Designing a minibinder for a DjlA domain protein

The target is a co-chaperone DjlA N-terminal domain-containing protein from Planctomycetia.

Target sequence: MSKDAFSERGQALEDEFFRRVDKRLLAELKAKDALQSDRKQLQEATGITNPDLLDELLAAGASAESIAAISLVPLVLVAWADGNVAPEERSPIIEAAKEKGITSDSPAAALLEQWLSVKPSRKLITTWQHYIAAVMDQMSVETQAALRSDLIGRAQAVANAAGGVLGFGKVSADEKRVLNELEQTLAR

Starting binder sequence: SEEERNERIRMRVLKTKSDLHIADVVFIFLGSGKLSPLEKEARKEIEEAQKEIKELYSKVREGKAEEITEEEVEELEKKVERIKELLEKIIASR

In silico complex, binder last:
């Protein structure tokens, strides 16, 4: 063997460096593949093909497993209308979600609880508006008409049913303002 | 061909999955309070279909559409169509 010991140590250090670089690159490729897989699964779960909307949903924390939580964003917005979410407001919303099939140990319930714990950015409102428009485009004309004509009434009814507590007759002025903004956006 | 059959099965599973999602969204928006008996039935059917579609979708994702029978897909498609019918009845009953 004509290689000296110093040359062999130099080669071993170089080999270790490339092994570390390869491991980092593999991790980055795996992370990119996971994001693309999440986007594909969300598209397949929802029928939404718009890549910008899929990315908006992912940025909001949604996934194929948690996407049902997006449907309850109006309740989250109403709950935050006064600037905070009291425990008395949180529990009824979680219970309403359970009655609609979002079980407490599901990823959708976890996402909903996250939004009720830390005020979401206003971008969540825009994301929800884009989402519901895209989903409604996939409904029959009859179903779209039924839901569009009742959407604000349904949002108010969902907010009231969020705990039965709201049903004691009190939708605050702040909550009404939020609901009116949602109505104006969806009516366009 | 077997390839054409498997692609047809894959597309049917994906369409059924998205149809079920739309049905779930409609259900979420239908009511404000305690579920009527018809709404409880719809929730139960949706939950069962979601469990079943998860199994078929897993096979689709793994490239195993050949392991899915026509009967399995057809049965789930009929279940989702029944869910849509339940939702129409709920809408009409208002």
């Amino acid at each position: 063997m004509s290689k000296d010991a110093f040359s062999e140590r130099g080669q071993a250090l170089e080999d270790e460096f490339f092994r570390r670089v390869d491991k980092r690159l593999l991790a980055e490729l795996k992370a990119k593949d996971a994001l693309q897989s999440d986007r594909k699964q969300l598209q397949e779960a929802t029928g939404i093909t718009n890549p910008d909307l899929l990315d908006e949903l992912l940025a909001a924390g949604a996934s194929a497993e948690s996407i049902a939580a997006i449907s309850l964003v109006p309740l989250v917005l109403v709950a935050w209308a006064d600037g905070n979410v009291a425990p008395e407001e949180r529990s009824p919303i979680i219970e309403a979600a359970k009655e609609k099939g979002i079980t407490s140990d599901s990823p959708a319930a976890a996402l909903l609880e996250q939004w009720l714990s830390v005020k979401p950015s206003r971008k969540l409102i825009t994301t929800w508006q884009h989402y519901i428009a895209a989903v409604m485009d996939q409904m029959s004309v009859e179903t779209q008409a039924a839901l569009r004509s009742d959407l604000i009434g349904r949002a108010q009814a969902v907010a009231n049913a969020a705990g039965g507590v709201l049903g004691f007759g009190k939708v605050s002025a702040d909550e009404k303002r939020v609901l009116n903004e949602l109505e104006q956006t969806l009516a366009r | 061909s077997e390839e054409e059959r498997n692609e047809r099965i894959r597309m049917r599973v994906l369409k059924t999955k998205s149809d079920l999602h739309i049905a779930d969204v409609v259900f979420i928006f239908l009511g404000s309070g305690k579920l009527s008996p018809l709404e409880k039935e719809a929730r139960k059917e949706i939950e069962e279909a979601q469990k079943e579609i998860k199994e078929l979708y897993s096979k689709v994702r793994e490239g195993k559409a050949e392991e899915i029978t026509e009967e399995e897909v057809e049965e789930l498609e009929k279940k989702v169509e029944r869910i849509k019918e339940l939702l129409e009845k709920i809408i009409a009953s208002r």

All structures and outcomes here come from computational prediction, so real binding may differ.

What happens when the starting binder takes Ile28→Asp and Gly33→Ile?

Result: Predicted affinity falls sharply. Ile28, in the binder's first helix, rests against the target's Ser71, while the loop residue Gly33 only grazes the target. The variant cannot be placed reliably, so it offers no new contacts to inspect. Burying a charge or stiffening the loop could each be costly. The starting design remains the template, the best design so far on which each variant is built.

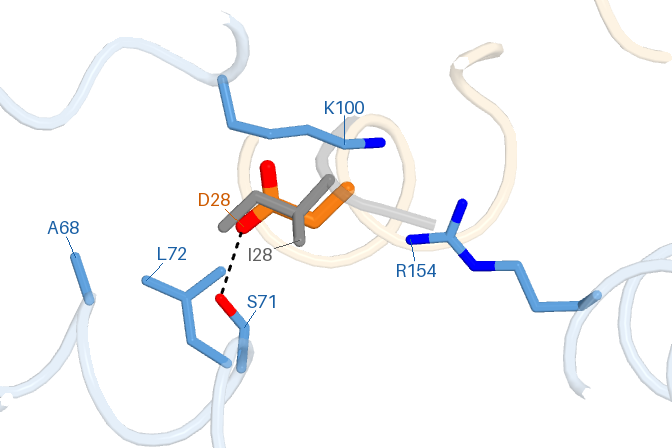
Ile28→Asp near target Ser71, Leu72 and Lys100, with the old side chain in gray, the new one in orange and target residues in blue. Each close-up shows one of several predicted models, with close polar atoms joined by dashes; the text follows the consensus of the predictions, so the two can differ.

How does the binder fare with Lys34→Leu and Arg43→Lys?

Result: It comes out behind in the prediction. Loop position 34 has no lasting contact with the target in either form. In the second helix, Lys43 keeps arginine's hydrogen bond to the backbone of target Glu99 and also leans against that residue. The contacts do not explain the loss.

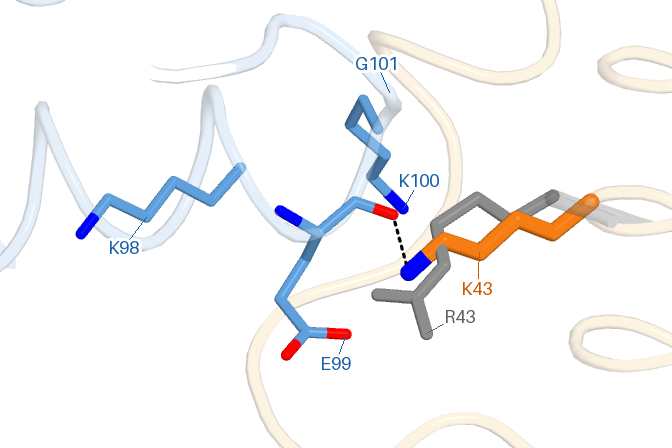
Arg43→Lys beside target Lys98, Glu99, Lys100 and Gly101.

What does Leu14→Arg do?

Result: Predicted affinity decreases. Leu14, in the first helix, lies against target Glu44. Arginine keeps that contact and adds a salt bridge, but it also brings its positive charge near target Lys40. That repulsion may outweigh the attraction, since exposed salt bridges are often worth little.

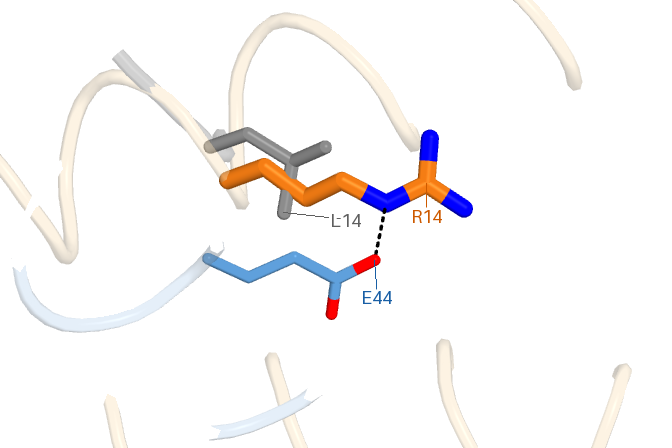
Leu14→Arg next to target Glu44.

What about Arg43→His alone?

Result: Predicted affinity falls. Arginine's hydrogen bond to the backbone of target Glu99 disappears, and histidine only skims that region. Binder Arg10 also ends up near the like charge of target Lys40. The shorter side chain plausibly gives up a contact without supplying a replacement.

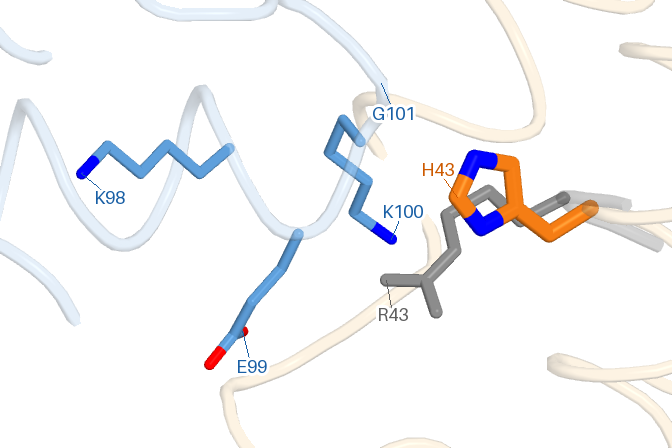
Arg43→His with target residues Lys98 through Gly101.

What comes of combining Asp24→Glu, Ile28→Gln, Arg43→His and Arg61→Leu?

Result: The prediction puts this variant behind the template. Gln28 hydrogen bonds to target Ser71 and makes backbone hydrogen bonds with target Lys100 and Arg154, and this time His43 reaches the backbone of target Glu99. However, Glu24 finds no stable partner, and Leu61 in the second helix loses arginine's hydrogen bonds to target Ser37 and Gln41. The new bonds may not repay those losses, though no single edit can be blamed.

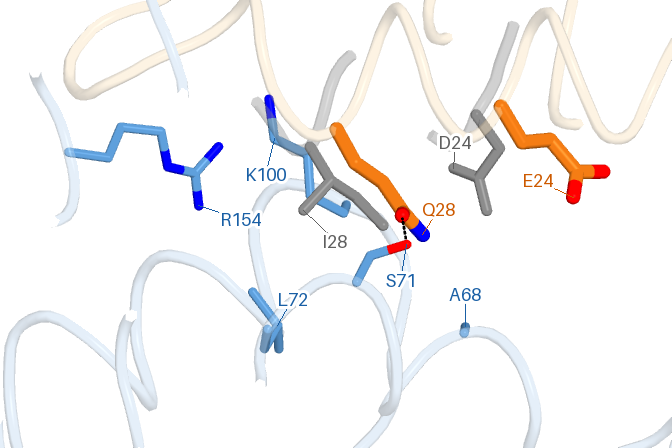
Ile28→Gln and Asp24→Glu near target Ala68, Ser71, Lys100 and Arg154.

How do Gly31→Thr, Leu35→Arg, Arg43→Thr and Arg61→Asp work together?

Result: Predicted affinity decreases greatly, and no dependable bound arrangement emerges. The binder's loop residues Gly31 and Leu35 have only marginal contact in the template, whereas Arg43 and Arg61 both hydrogen bond to the target. Removing those arginines could be responsible, as could losing glycine's flexibility just after the first helix.

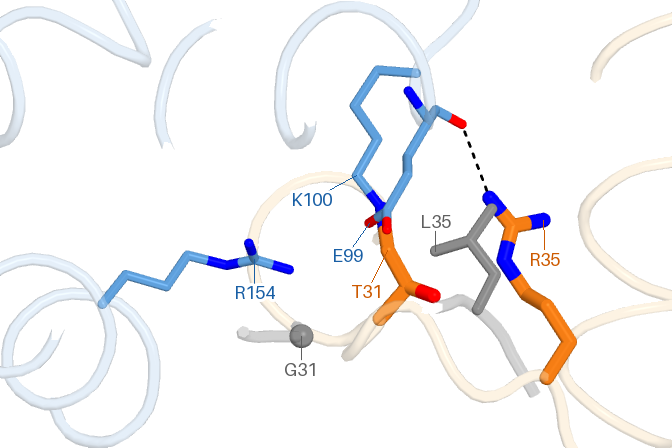
Gly31→Thr and Leu35→Arg near target Glu99, Lys100 and Arg154.

What is the effect of Ser18→Trp, Ile28→Val, Ser32→Tyr and Lys34→Asn?

Result: The variant comes out far behind in the prediction. Both serines hardly engage the target, and their replacements do much more. Trp18 covers target Thr46 and Gly47 and hydrogen bonds to the nearby backbone, while Tyr32 reaches target Leu72, Leu75 and Val158. Val28 still meets target Ser71, and Asn34 stays free. Binder Ile22, however, loses target Val135. The large rings may disturb the seating of the first helix despite the contacts they add.

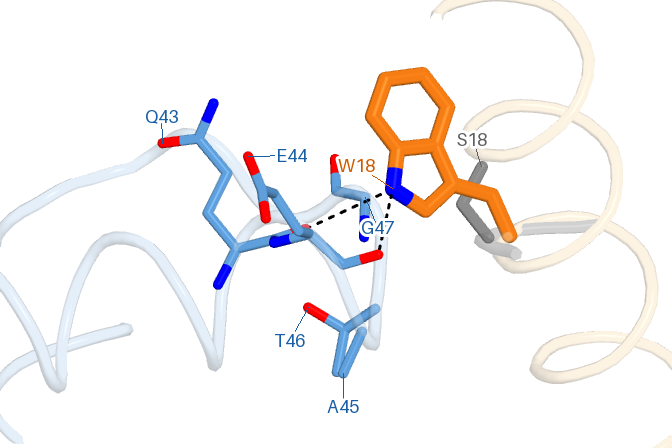
Ser18→Trp alongside target residues Gln43 through Gly47.

What changes with Lys17→Met?

Result: Predicted affinity rises. In the first helix, methionine lies against target Glu44 and Ala45 just as lysine does. Elsewhere, binder Arg10 gains a salt bridge to target Glu44, and binder Arg61 loses its hydrogen bond to target Gln41. An uncharged chain may fill this spot with a smaller penalty for shedding water. This variant becomes the template.

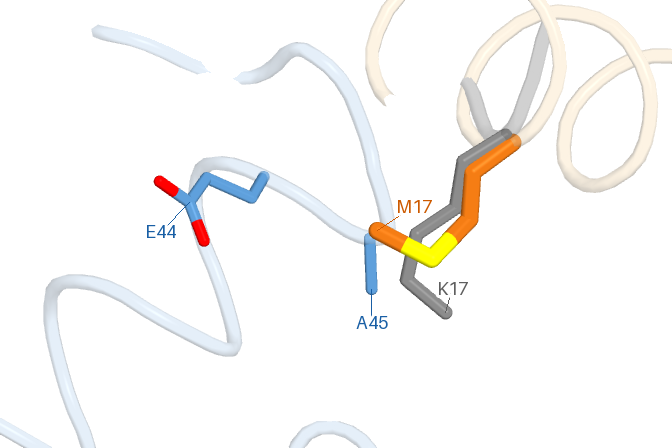
Lys17→Met beside target Glu44 and Ala45.

Where do Phe29→Tyr and Tyr57→Lys lead?

Result: The pair comes out ahead in the prediction. Phe29, near the end of the first helix, contacts target Ile132 and Leu147. Tyrosine keeps these, adds target Leu151, and hydrogen bonds to target Trp128 and the backbone of target Ser71. In the second helix, Lys57 gives up tyrosine's hydrogen bond to target Glu44, while binder Arg61 regains its bond to target Gln41. A hydroxyl satisfying polar groups in a greasy pocket is an appealing explanation, but neither edit is tested alone. Both enter the template.

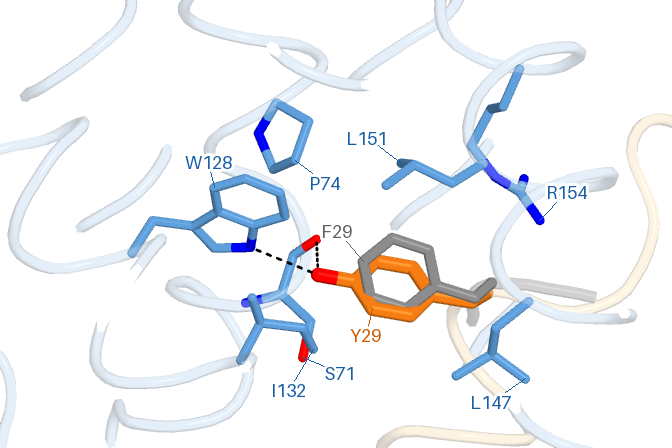
Phe29→Tyr among target Ser71, Trp128, Ile132, Leu147 and Leu151.

What follows from His21→Asn, Phe27→Asn, Tyr29→Ile and Leu30→Val?

Result: There is a steep fall in predicted affinity, with no trustworthy placement of the binder. In the template, His21 hydrogen bonds to target Tyr131, Phe27 lies along target Lys100, Tyr29 fills its pocket, and Leu30 meets target Ala146 and Leu147. Shrinking all these side chains probably strips away too much of the first helix's binding face.

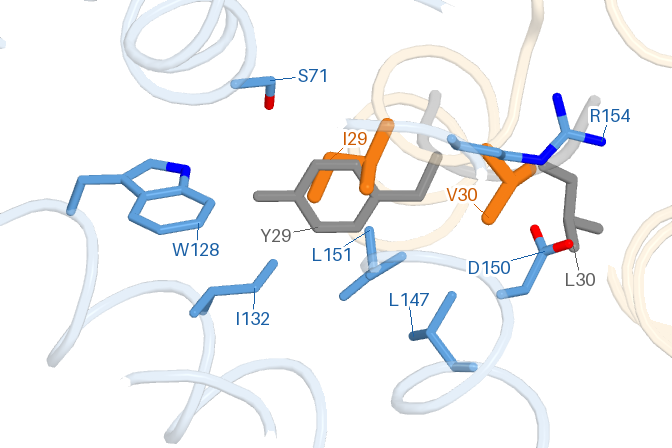
Tyr29→Ile and Leu30→Val near target Trp128, Ile132, Leu147 and Arg154.

How does the template respond to His21→Ile, Asp24→Phe, Arg61→Ala and Ile91→Tyr?

Result: Predicted affinity falls a long way, and the bound structure is too uncertain to read. The new side chains cannot reproduce the hydrogen bonds from His21 to target Tyr131 or from Arg61 to target Gln41. Rings also replace Asp24, near target Ala68, and the third helix's Ile91, against target Thr143 and Ala146. Lost bonds and crowding are both possible causes.

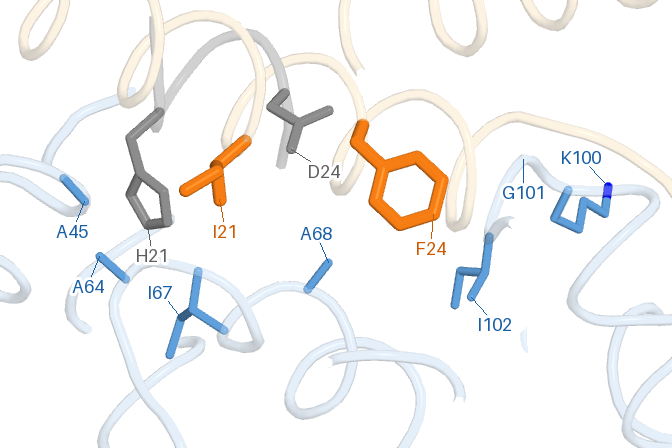
His21→Ile and Asp24→Phe near target Ala45, Ile67, Ala68 and Lys100.

What do Met17→Ile and Arg94→Asn do?

Result: Predicted affinity is essentially unchanged. Position 17 trades contact with target Glu44 for target Ala45, and the binder's last residue loses its salt bridge to target Asp150. That bridge appears dispensable, unless small rearrangements elsewhere compensate. Neither edit is kept.

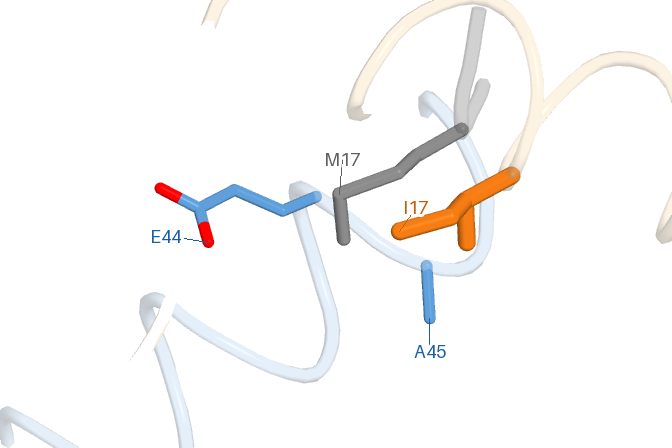
Met17→Ile beside target Glu44 and Ala45.

What happens with His21→Met by itself?

Result: The prediction places it far behind. Histidine nestles against target Thr46 and Ile67 and hydrogen bonds to target Tyr131. Methionine touches target Thr46 and Val135 but lacks that bond. The binder shifts, and its Met17, Ile22 and Phe27 all lose contacts. This suggests that histidine's polar ring helps hold the whole helix in register.

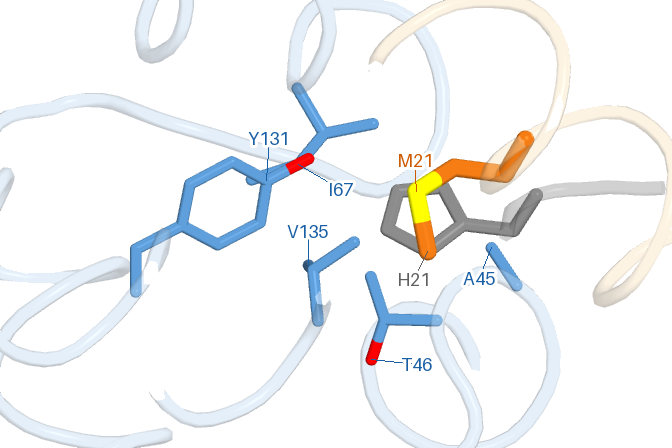
His21→Met among target Thr46, Ile67, Tyr131 and Val135.

How about Ser18→Tyr, Leu30→Ile, Glu47→Asn and Arg61→Gln?

Result: Predicted affinity decreases sharply. Tyr18 gains contact with target Thr46 and Gly47 and a hydrogen bond to target Gln138. Meanwhile, Ile30 loses leucine's close fit against target Ala146 and Leu147 and its backbone hydrogen bonds with target Lys100 and Arg154. Asn47 stays clear of the target, and Gln61 bonds to target Glu44 in place of Gln41. A poorer shape at 30 or excess bulk at 18 may be the cause.

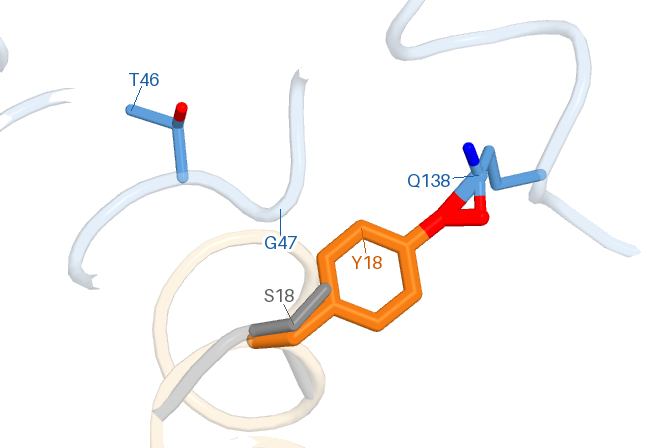
Ser18→Tyr near target Thr46, Gly47 and Gln138.

What does Leu30→Asp bring?

Result: A large fall in predicted affinity. Aspartate forms salt bridges with target Lys100 and Arg154 but abandons leucine's nonpolar contacts with target Ala146 and Leu147. Binder Val26 also comes away from target Met139 and Thr143. Charge pairing seems a poor substitute for a well-fitted hydrophobic side chain here.

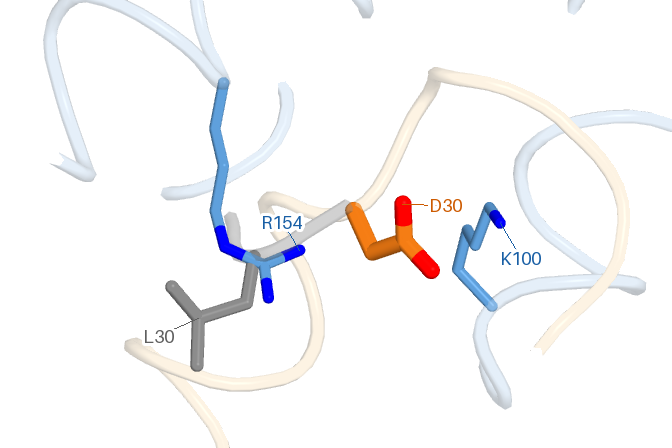
Leu30→Asp near target Lys100 and Arg154, with the old binder overlaid on the new pose.

What comes of Leu14→Tyr, Asp24→Leu, Val26→Ala and Arg43→Leu?

Result: Predicted affinity increases. Tyr14 keeps the contact with target Glu44, and Leu24 reaches target Gly101 where aspartate made little contact. Ala26 retains target Met139 but releases Thr143 and Leu147. Leu43 rests against target Glu99, replacing arginine's hydrogen bond. Binder Met17, Ser18 and His21 gain contact with target Ala45, Thr46 and Ala68, respectively. The first helix may be settling more snugly, though the credit belongs to the group. All four edits join the template.

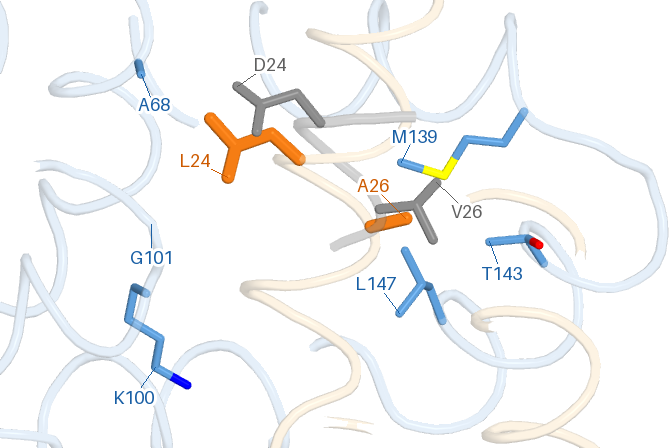
Val26→Ala and Asp24→Leu near target Ala68, Gly101, Met139 and Thr143.

What is the effect of Ser18→Asn, Tyr29→Pro, Leu30→Thr and Glu47→His?

Result: This variant finishes far behind in the prediction. The binder shifts, with Pro29 lying against target Glu99, outside the pocket tyrosine fills, and Thr30 losing touch with the target. New hydrogen bonds from Asn18 to target Gln138 and from His47 to the backbone of target Gly101 do not compensate. The vacated pocket and proline's tendency to break helices are likely contributors.

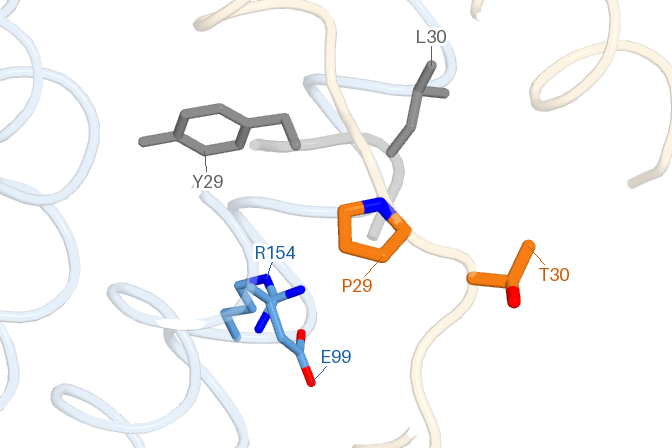
Tyr29→Pro and Leu30→Thr near target Glu99 and Arg154, with the old binder overlaid on the new pose.

The best design overall carries Leu14→Tyr, Lys17→Met, Asp24→Leu, Val26→Ala, Phe29→Tyr, Arg43→Leu and Tyr57→Lys. It comes out far ahead of the start in the prediction, with a confidently modelled interface.

Final binder sequence: SEEERNERIRMRVYKTMSDLHIALVAFIYLGSGKLSPLEKEALKEIEEAQKEIKELKSKVREGKAEEITEEEVEELEKKVERIKELLEKIIASR

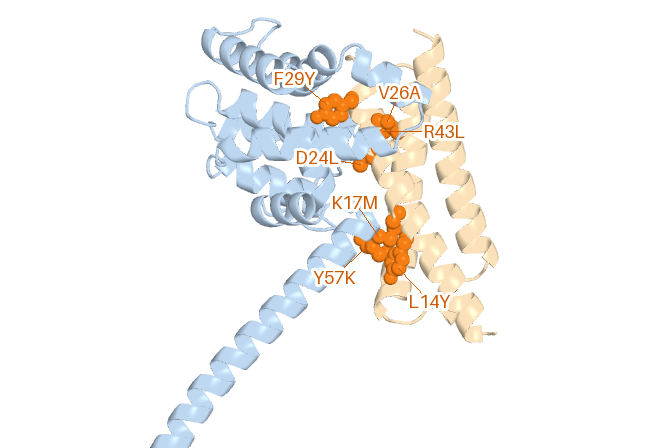
The whole final complex, with the target in pale blue, the binder in pale orange and side chains that differ from the start as orange spheres.

For this target, the predictions favor a binder whose first helix carries a largely nonpolar face with a few precisely placed polar groups. The firmest evidence, from single edits, is for histidine at 21, bonded to target Tyr131, and leucine at 30, against target Leu147. Tyrosine at 29 appears to suit the pocket lined by target Ser71, Trp128 and Ile132. Around these, the favored design has methionine or a similar uncharged chain at 17, nonpolar residues at 22, 25 and 26 against the target's Val135 and Met139 patch, and more at 24, 27 and 28 along target Lys100 and Gly101. The second helix adds support, with Leu43 against target Glu99, and Lys57 and Arg61 pairing with target Glu65.

The predictions disfavor replacing binder His21, putting a negative charge at 30, or placing arginine at 14 near target Lys40. Large rings at 18 and nonaromatic residues at 29 also look unfavorable, though they appear only alongside other edits. Above all, the predictions favor preserving the close fit of the first helix over adding salt bridges or hydrogen bonds at its expense.